The target is a C1q domain-containing protein from Bacillaceae.

Target sequence: MRTKNVKPYTYGSLYKQDHPDDGILPIIAGNLVNFNIAGPYQNTRPNVATNRITVFKSGVYHITANVSVILEEEQFAEFTINLSSNKSEPHPLVGSIFDVNGISIITGTTVQSFLNAGDEVGIYIAKAFAPGDKPLKYNRAALTLFLLDEFLKN

Starting minibinder: SEEELRIAEAQADKLIDEFFDVRIPYRKVDKAAKGKKPTAAERAEFKKARAQFKEVRKKLNQVMDKYDYDSDPVDDVLKDIDDILDDIDEILA

This is the structural model for those sequences.
């Protein structure tokens, strides 16, 4: 039996920052929010190619998401923190809906949720309304999580 | 030693990245074939994914054996690979 390298803390982070080349992206319903920086992580895997953080330990997590949106007066956007797993369709975490109406602002939410090892979380764009096909936009985002209480199966 | 632990961790992290890279196209074909008999093209994609997952598993086990190394991320990835390989074998049976 191999010696297990046990690290005491479990956390992960994904960020989108502006780049010199124009970091502003359109808000498109049905897509995940895009990230371009994997932040600090341990016992997790933030992945910019999939825009999700995978967790490798089961338990209750503290999860925070925010998006800096650039909206015109008549525009509306709604986001959720979505859980993905191998066995089920993606769905929003309880309490993870956050939205913005007609204003450029940082919007976000914090939830606590049980995750199983192998689960993934991302920021999902649930709704985007723009009269006249004018694009809704965002420029920055963050998704962070850390394990509060590890579930050890008896 | 601390040097060997650092080397093992870096090699395992690279292989975990390879696992996620292989899993992206696998999930696409698995979704496309869901609820039906896979086409000849889809069967070829499953065979390719099976070979790739087996190679990642082999390399991970080699790192673990060479350096007497294990971790929670490696354990979870190896379990996911085994589950995926079982699913692919069932599809191709």
């Amino acid at each position: 039996m191999r010696t297990k390298n046990v690290k005491p803390y479990t956390y992960g982070s994904l960020y989108k920052q502006d780049h010199p080349d124009d970091g502003i992206l359109p808000i498109i319903a049905g897509n995940l929010v895009n990230f371009n920086i994997a932040g600090p992580y341990q016992n997790t895997r933030p992945n910019v190619a999939t825009n999700r953080i995978t967790v490798f330990k089961s338990g209750v997590y503290h999860i925070t998401a925010n998006v800096s949106v650039i909206l015109e007066e008549e525009q509306f956007a709604e986001f959720t923190i979505n859980l993905s797993s191998n066995k089920s369709e993606p769905h929003p975490l309880v309490g993870s809906i956050f939205d913005v109406n007609g204003i450029s602002i940082i919007t976000g939410t914090t939830v606590q949720s049980f995750l199983n090892a192998g689960d993934e979380v991302g920021i999902y764009i649930a709704k985007a309304f723009a009269p006249g096909d004018k694009p809704l936009k965002y420029n920055r985002a963050a998704l962070t999580l850390f394990l509060l209480d590890e579930f050890l199966k008896n | 030693s601390e040097e060997e632990l650092r080397i093992a961790e870096a090699q395992a992290d690279k292989l975990i990245d390879e696992f996620f890279d292989v899993r992206i196209p696998y999930r696409k074909v698995d979704k496309a074939a869901k609820g039906k008999k896979p086409t000849a093209a889809e069967r070829a994609e499953f065979k390719k994914a099976r070979a790739q997952f087996k190679e990642v598993r082999k390399k991970l086990n080699q790192v673990m054996d060479k350096y007497d190394y294990d971790s929670d991320p490696v354990d979870d990835v190896l379990k996911d690979i085994d589950d995926i390989l079982d699913d692919i074998d069932e599809i191709l049976a």

All structures and binding changes here are computed predictions, not measurements.

## Trial 1: Positions 5, 68 and 80

The binder takes L to Q at position 5, D to N at 68 and D to L at 80. L5 grazes target N5, D68 grazes target M1, R2 and T3, and D80 hydrogen-bonds to target N86. After these mutations, the binder is predicted to bind far more loosely. No reliable complex emerges, so the contacts cannot say why.

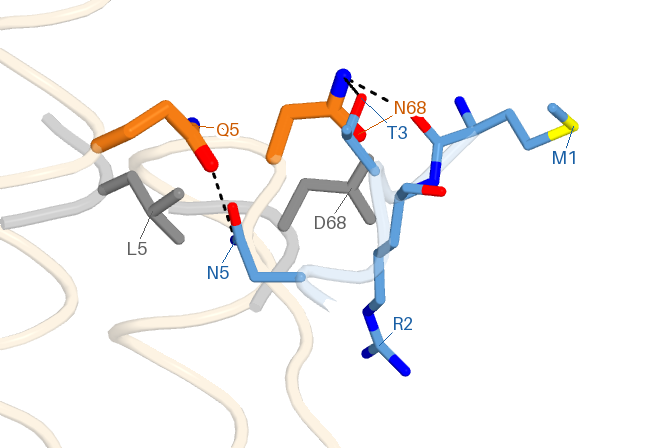
D to N at 68 and L to Q at 5, old side chains gray and new ones orange, with target M1, R2, T3 and N5 in blue. These views use one predicted model apiece and draw its polar contacts as dashes; some don't hold up in repeat predictions, and the text doesn't count them.

## Trial 2: Position 68

D to N at position 68 now comes alone, removing a charge from the binder loop that brushes the target's first residues. The mutation is predicted to be binding-neutral. N68 meets target M1 and makes a backbone hydrogen bond with target T3, but these apparently add little. The starting design remains the running best.

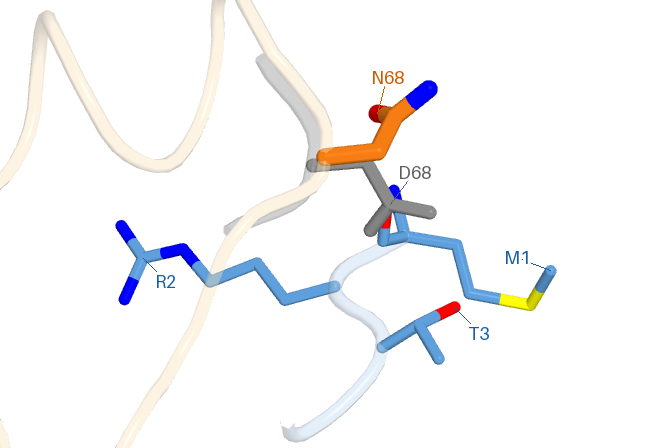
D to N at 68, with target M1, R2 and T3.

## Trial 3: Position 70

D to A at position 70 trims a loop residue that rests against target K4 and pairs backbones with target N5. Predicted binding is impaired. A70 keeps those contacts and also reaches target R2, leaving the loss unexplained.

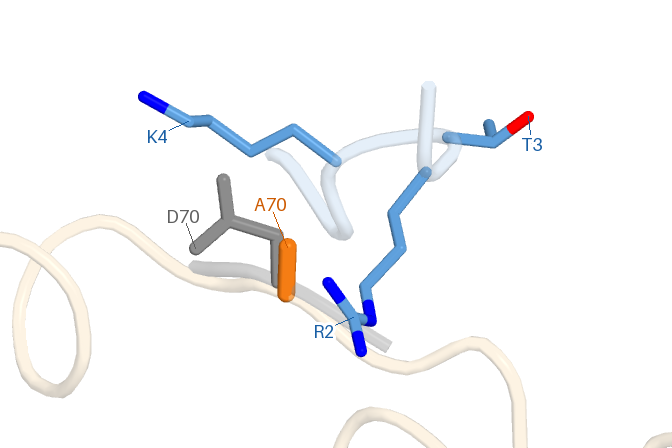
D to A at 70, with target R2, T3 and K4.

## Trial 4: Positions 13, 24 and 72

Next come D to V at position 13, I to L at 24 and D to E at 72. D13 has a salt bridge and a backbone hydrogen bond to target R45, I24 touches target T50, and D72 forms salt bridges with target K4 and K57. The binder is expected to bind far more loosely. It finds no convincing placement, possibly because valine cannot pair with target R45, though no mutation is isolated.

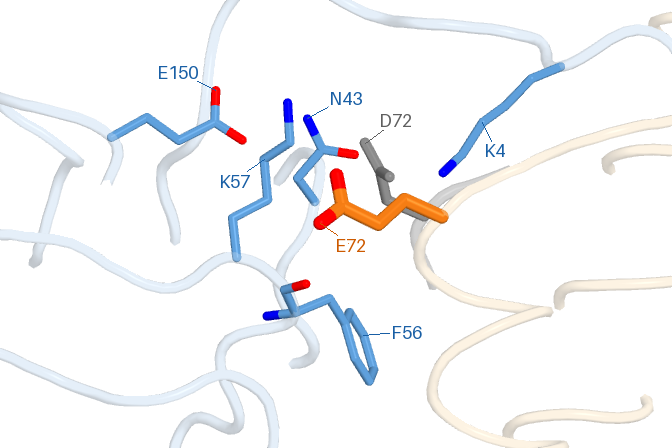
D to E at 72, overlaid on the earlier design's pose, with target K4, F56 and K57.

## Trial 5: Position 69

Y to S at position 69 removes an aromatic ring from the loop, where Y69 lies against target N5. This is a large predicted loss for binding, and the complex becomes uncertain. The bulky tyrosine may brace the loop against the target in a way that little serine cannot.

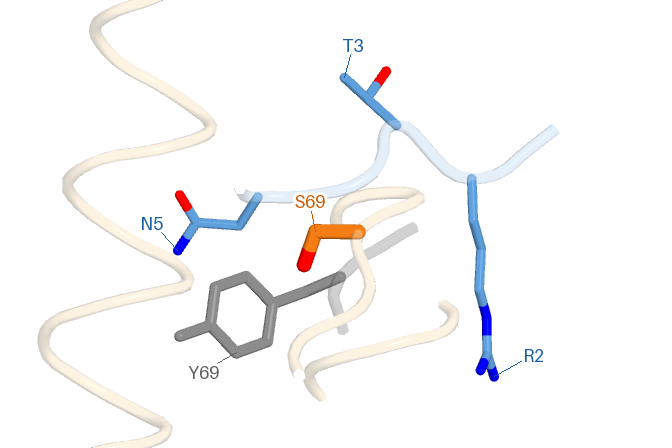
Y to S at 69, with target R2, T3 and N5.

## Trial 6: Positions 9, 64 and 70

This trial combines E to D at position 9, M to V at 64 and D to E at 70. E9 forms a salt bridge with target K7, M64 touches target R2, and D70 lies along target K4 and N5. Predicted binding is severely impaired, with no dependable structure to inspect. All charges are conserved, so side-chain length or shape is the likely problem.

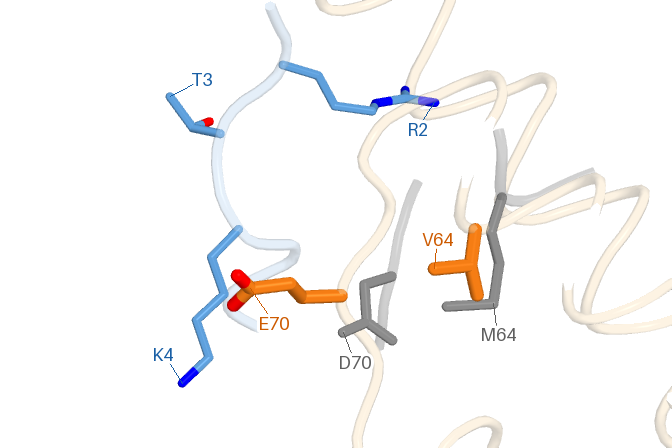
D to E at 70 and M to V at 64, with target R2, T3 and K4.

## Trial 7: Positions 5, 68 and 76

L to Q at position 5 and D to N at 68, both at lightly touching sites, return with D to T at 76. D76, on the binder's third helix, sits against target F56. The binder is predicted to bind far tighter, and all three mutations enter the running best.

T76 touches target A117 as well as F56, N68 pairs backbones with target T3, and Q5 stays peripheral. Threonine, uncharged and carrying a methyl group, plausibly suits this nonpolar patch better than aspartate, but this trial alone cannot assign credit.

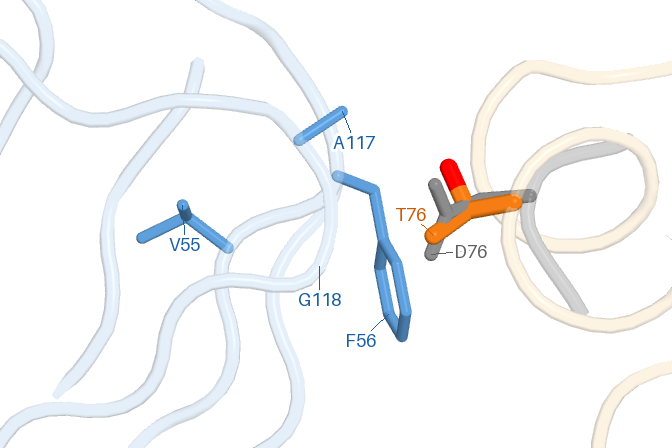
D to T at 76, with target V55, F56, A117 and G118.

## Trial 8: Positions 23, 68 and 69

The mutations are R to A at position 23, N to L at 68 and Y to E at 69. R23 has a salt bridge to target E120 and a hydrogen bond to target N86, while N68 and Y69 meet target T3 and N5. The set is a large predicted loss for binding.

None of the new residues holds a lasting contact, and the salt bridges to target R2 and K7 disappear. Like charges also draw close, including binder K79 and target K87, suggesting that the whole interface shifts.

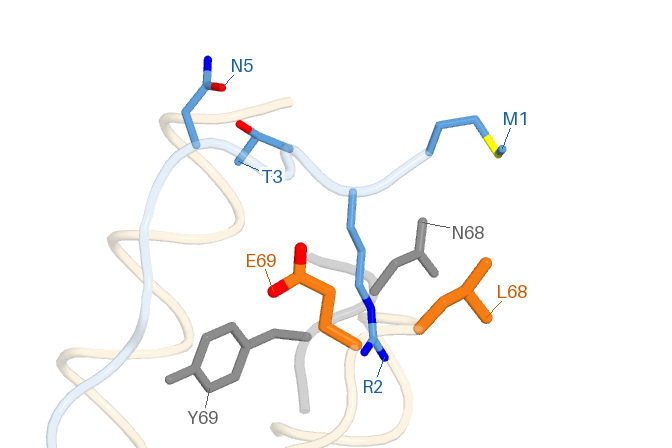
N to L at 68 and Y to E at 69, with target M1, R2, T3 and N5.

## Trial 9: Position 76

T to D at position 76 restores the original residue where threonine touches target F56 and A117. Predicted binding is severely impaired. D76 still meets target F56 but loses A117. This reversal isolates T76 as essential to the earlier gain, probably because a carboxylate is costly to shield from water against a nonpolar surface.

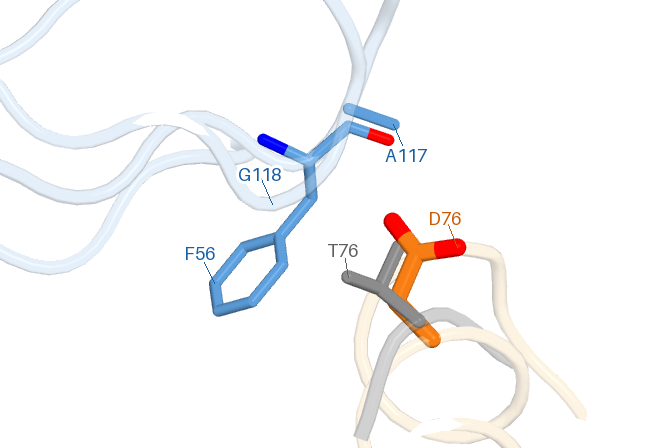
T to D at 76, with target F56, A117 and G118.

## Trial 10: Position 83

D to E at position 83 lengthens a side chain that only skims target K87. The binder is expected to bind as before. Glutamate makes fuller contact with that lysine, but forms no salt bridge, which may be why little changes. The running best keeps D83.

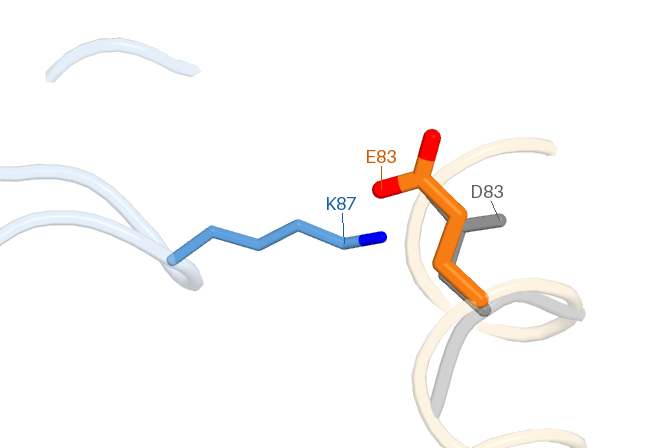
D to E at 83, with target K87.

## Trial 11: Positions 61, 69 and 73

Here N to R at position 61 joins Y to H at 69 and P to Y at 73. N61 hydrogen-bonds to target R2, Y69 touches target N5, and P73 rests on target F56. The combination is a large predicted loss for binding, and yields no trustworthy complex. Repulsion from target R2, a less well-braced loop or crowding at target F56 could each contribute.

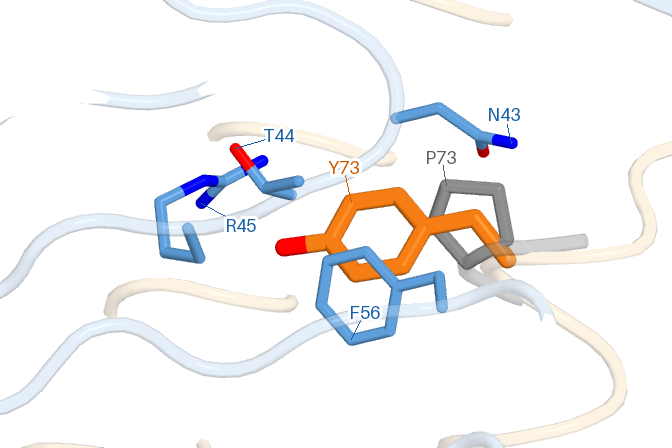
P to Y at 73, overlaid on the earlier design's pose, with target N43, T44, R45 and F56.

## Trial 12: Position 70

D to A at position 70 is tried on the newer running best, where D70 touches target K4 and pairs backbones with target T3 and N5. Predicted binding is preserved, and the mutation is not kept. A70 retains all these contacts, as backbone bonds need no particular side chain. The loop may be better anchored now than in trial 3, where alanine hurts.

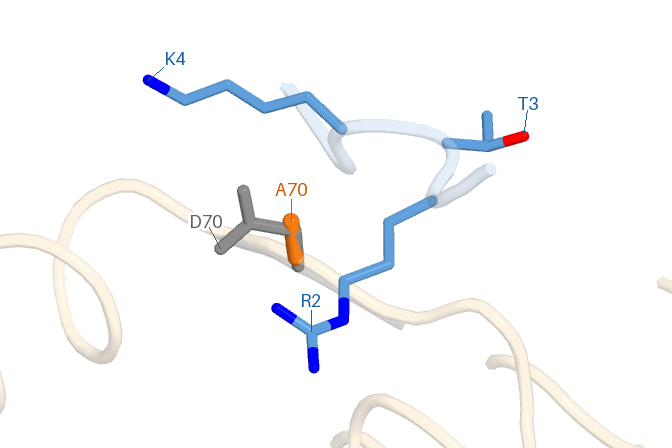
D to A at 70, with target R2, T3 and K4.

## Trial 13: Position 80

D to N at position 80 neutralizes a residue that hydrogen-bonds to target N86. The binder is predicted to bind as before, so the running best stands. N80 keeps the hydrogen bond, suggesting that the charge is dispensable.

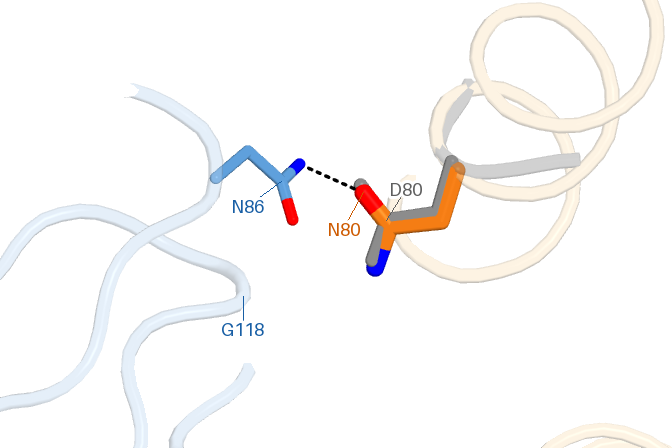
D to N at 80, with target N86 and G118.

## Trial 14: Positions 24, 64 and 69

I to Q at position 24, M to D at 64 and Y to D at 69 replace residues lying against target T50, R2 and N5, respectively. Together they are a large predicted loss for binding. Q24 hardly reaches the target, D64 loses touch, D69 moves to target K4, and the loop's backbone bonds to target T3 vanish. Acidic residues seem a poor substitute for packing here, even beside a positive stretch of target.

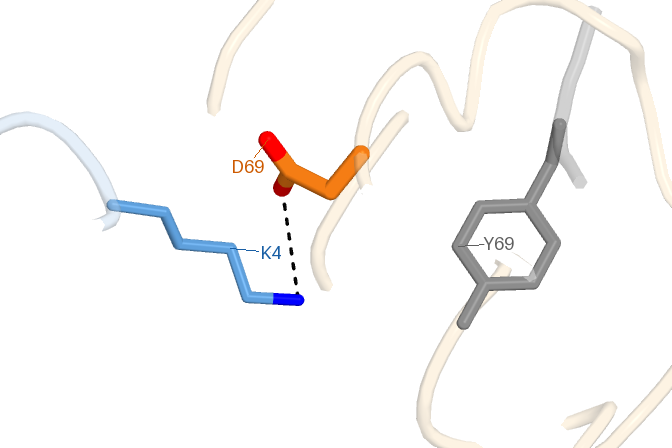
Y to D at 69, with the old binder overlaid on the new pose beside target K4.

## Trial 15: Position 70

D to E at position 70 lengthens the residue running along target T3, K4 and N5. Predicted binding is preserved, and the running best is unchanged. E70 makes the same contacts, again suggesting that the backbone does the work in this design.

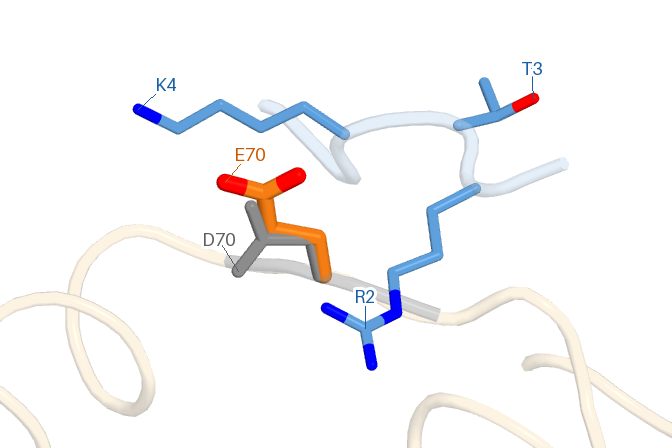
D to E at 70, with target R2, T3 and K4.

## Trial 16: Position 72

D to L at position 72 replaces a residue that forms salt bridges with target K4 and K57 and touches target F56. The binder is expected to bind far more loosely. L72 lies against target V6 and K57, but nonpolar contact probably cannot repay the lost pairing with the lysines.

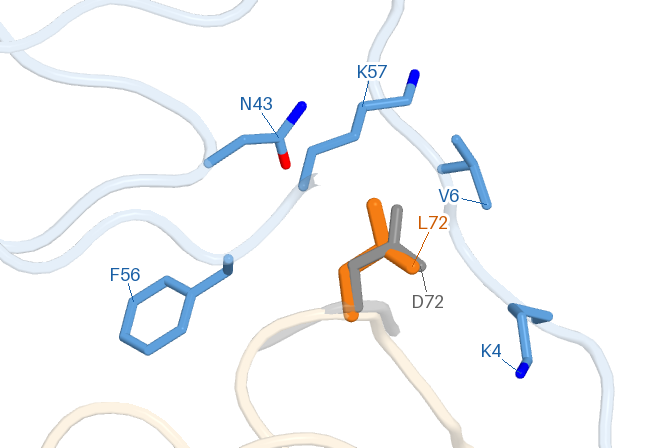
D to L at 72, with target K4, V6, F56 and K57.

## Trial 17: Position 80

D to L at position 80 puts a nonpolar side chain where aspartate hydrogen-bonds to target N86. The mutation is a predicted gain for binding and joins the running best.

L80 nestles against target N86 and G118. Since asparagine makes no clear difference, the benefit likely comes from packing rather than charge removal alone. Context matters too: the poorly faring variant in trial 1 also has L80, and differs from this one only in lacking T76.

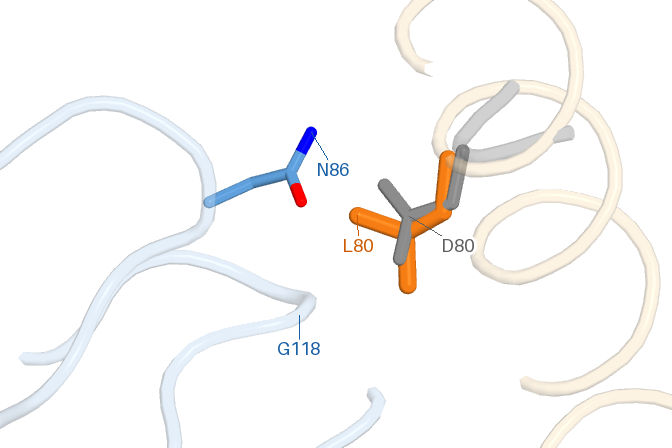
D to L at 80, with target N86 and G118.

## Trial 18: Position 73

P to E at position 73 replaces the proline resting on target F56. Predicted binding is impaired. E73 still touches that residue, but a flexible, charged side chain probably suits an aromatic ring less well than compact, nonpolar proline.

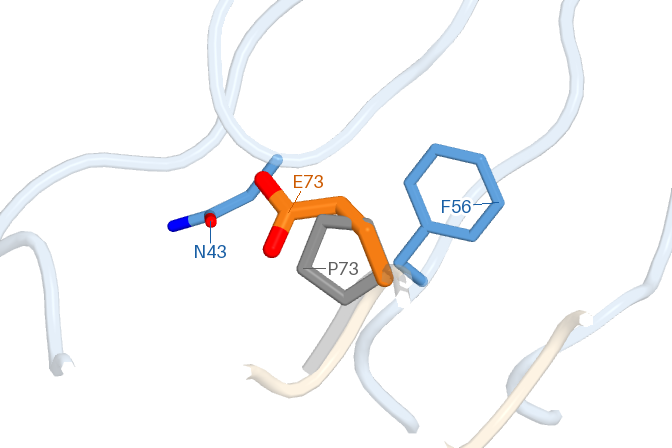
P to E at 73, with target N43 and F56.

## What this target wants

The best design overall comes from trial 17 and is predicted to bind far better than the start. It carries L to Q at position 5, D to N at 68, D to T at 76 and D to L at 80.

Final sequence: SEEEQRIAEAQADKLIDEFFDVRIPYRKVDKAAKGKKPTAAERAEFKKARAQFKEVRKKLNQVMDKYNYDSDPVDTVLKLIDDILDDIDEILA

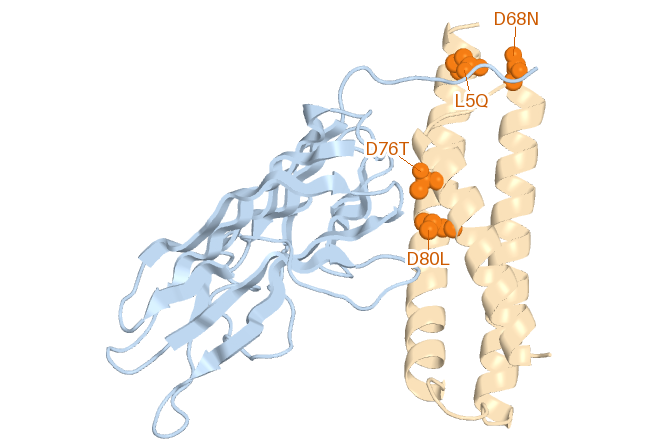
The final complex, with the target pale blue, the binder pale orange and side chains that differ from the start as orange spheres.

The predictions favor uncharged side chains where the binder's third helix crosses target F56, A117 and G118: proline at 73, threonine at 76 and, with that threonine present, leucine at 80. Nearby they favor acids, with binder D72 pairing with target K4 and K57, and binder D75 also meeting K4. Along the target's N-terminal stretch, they favor a loop that keeps Y69 and offers backbone hydrogen bonds from position 70, whose side chain matters little in the improved design.

The modelled interface also rests on binder F20, I24 and M64 for packing, on acidic E9, D17 and D65 facing target K7, R45 and R2, and on basic R23 and R27 facing target E120. None of these is tested alone.

The predictions argue against acids at binder positions 73 and 76, trading the charge at 72 for a nonpolar group, and shrinking the tyrosine at 69.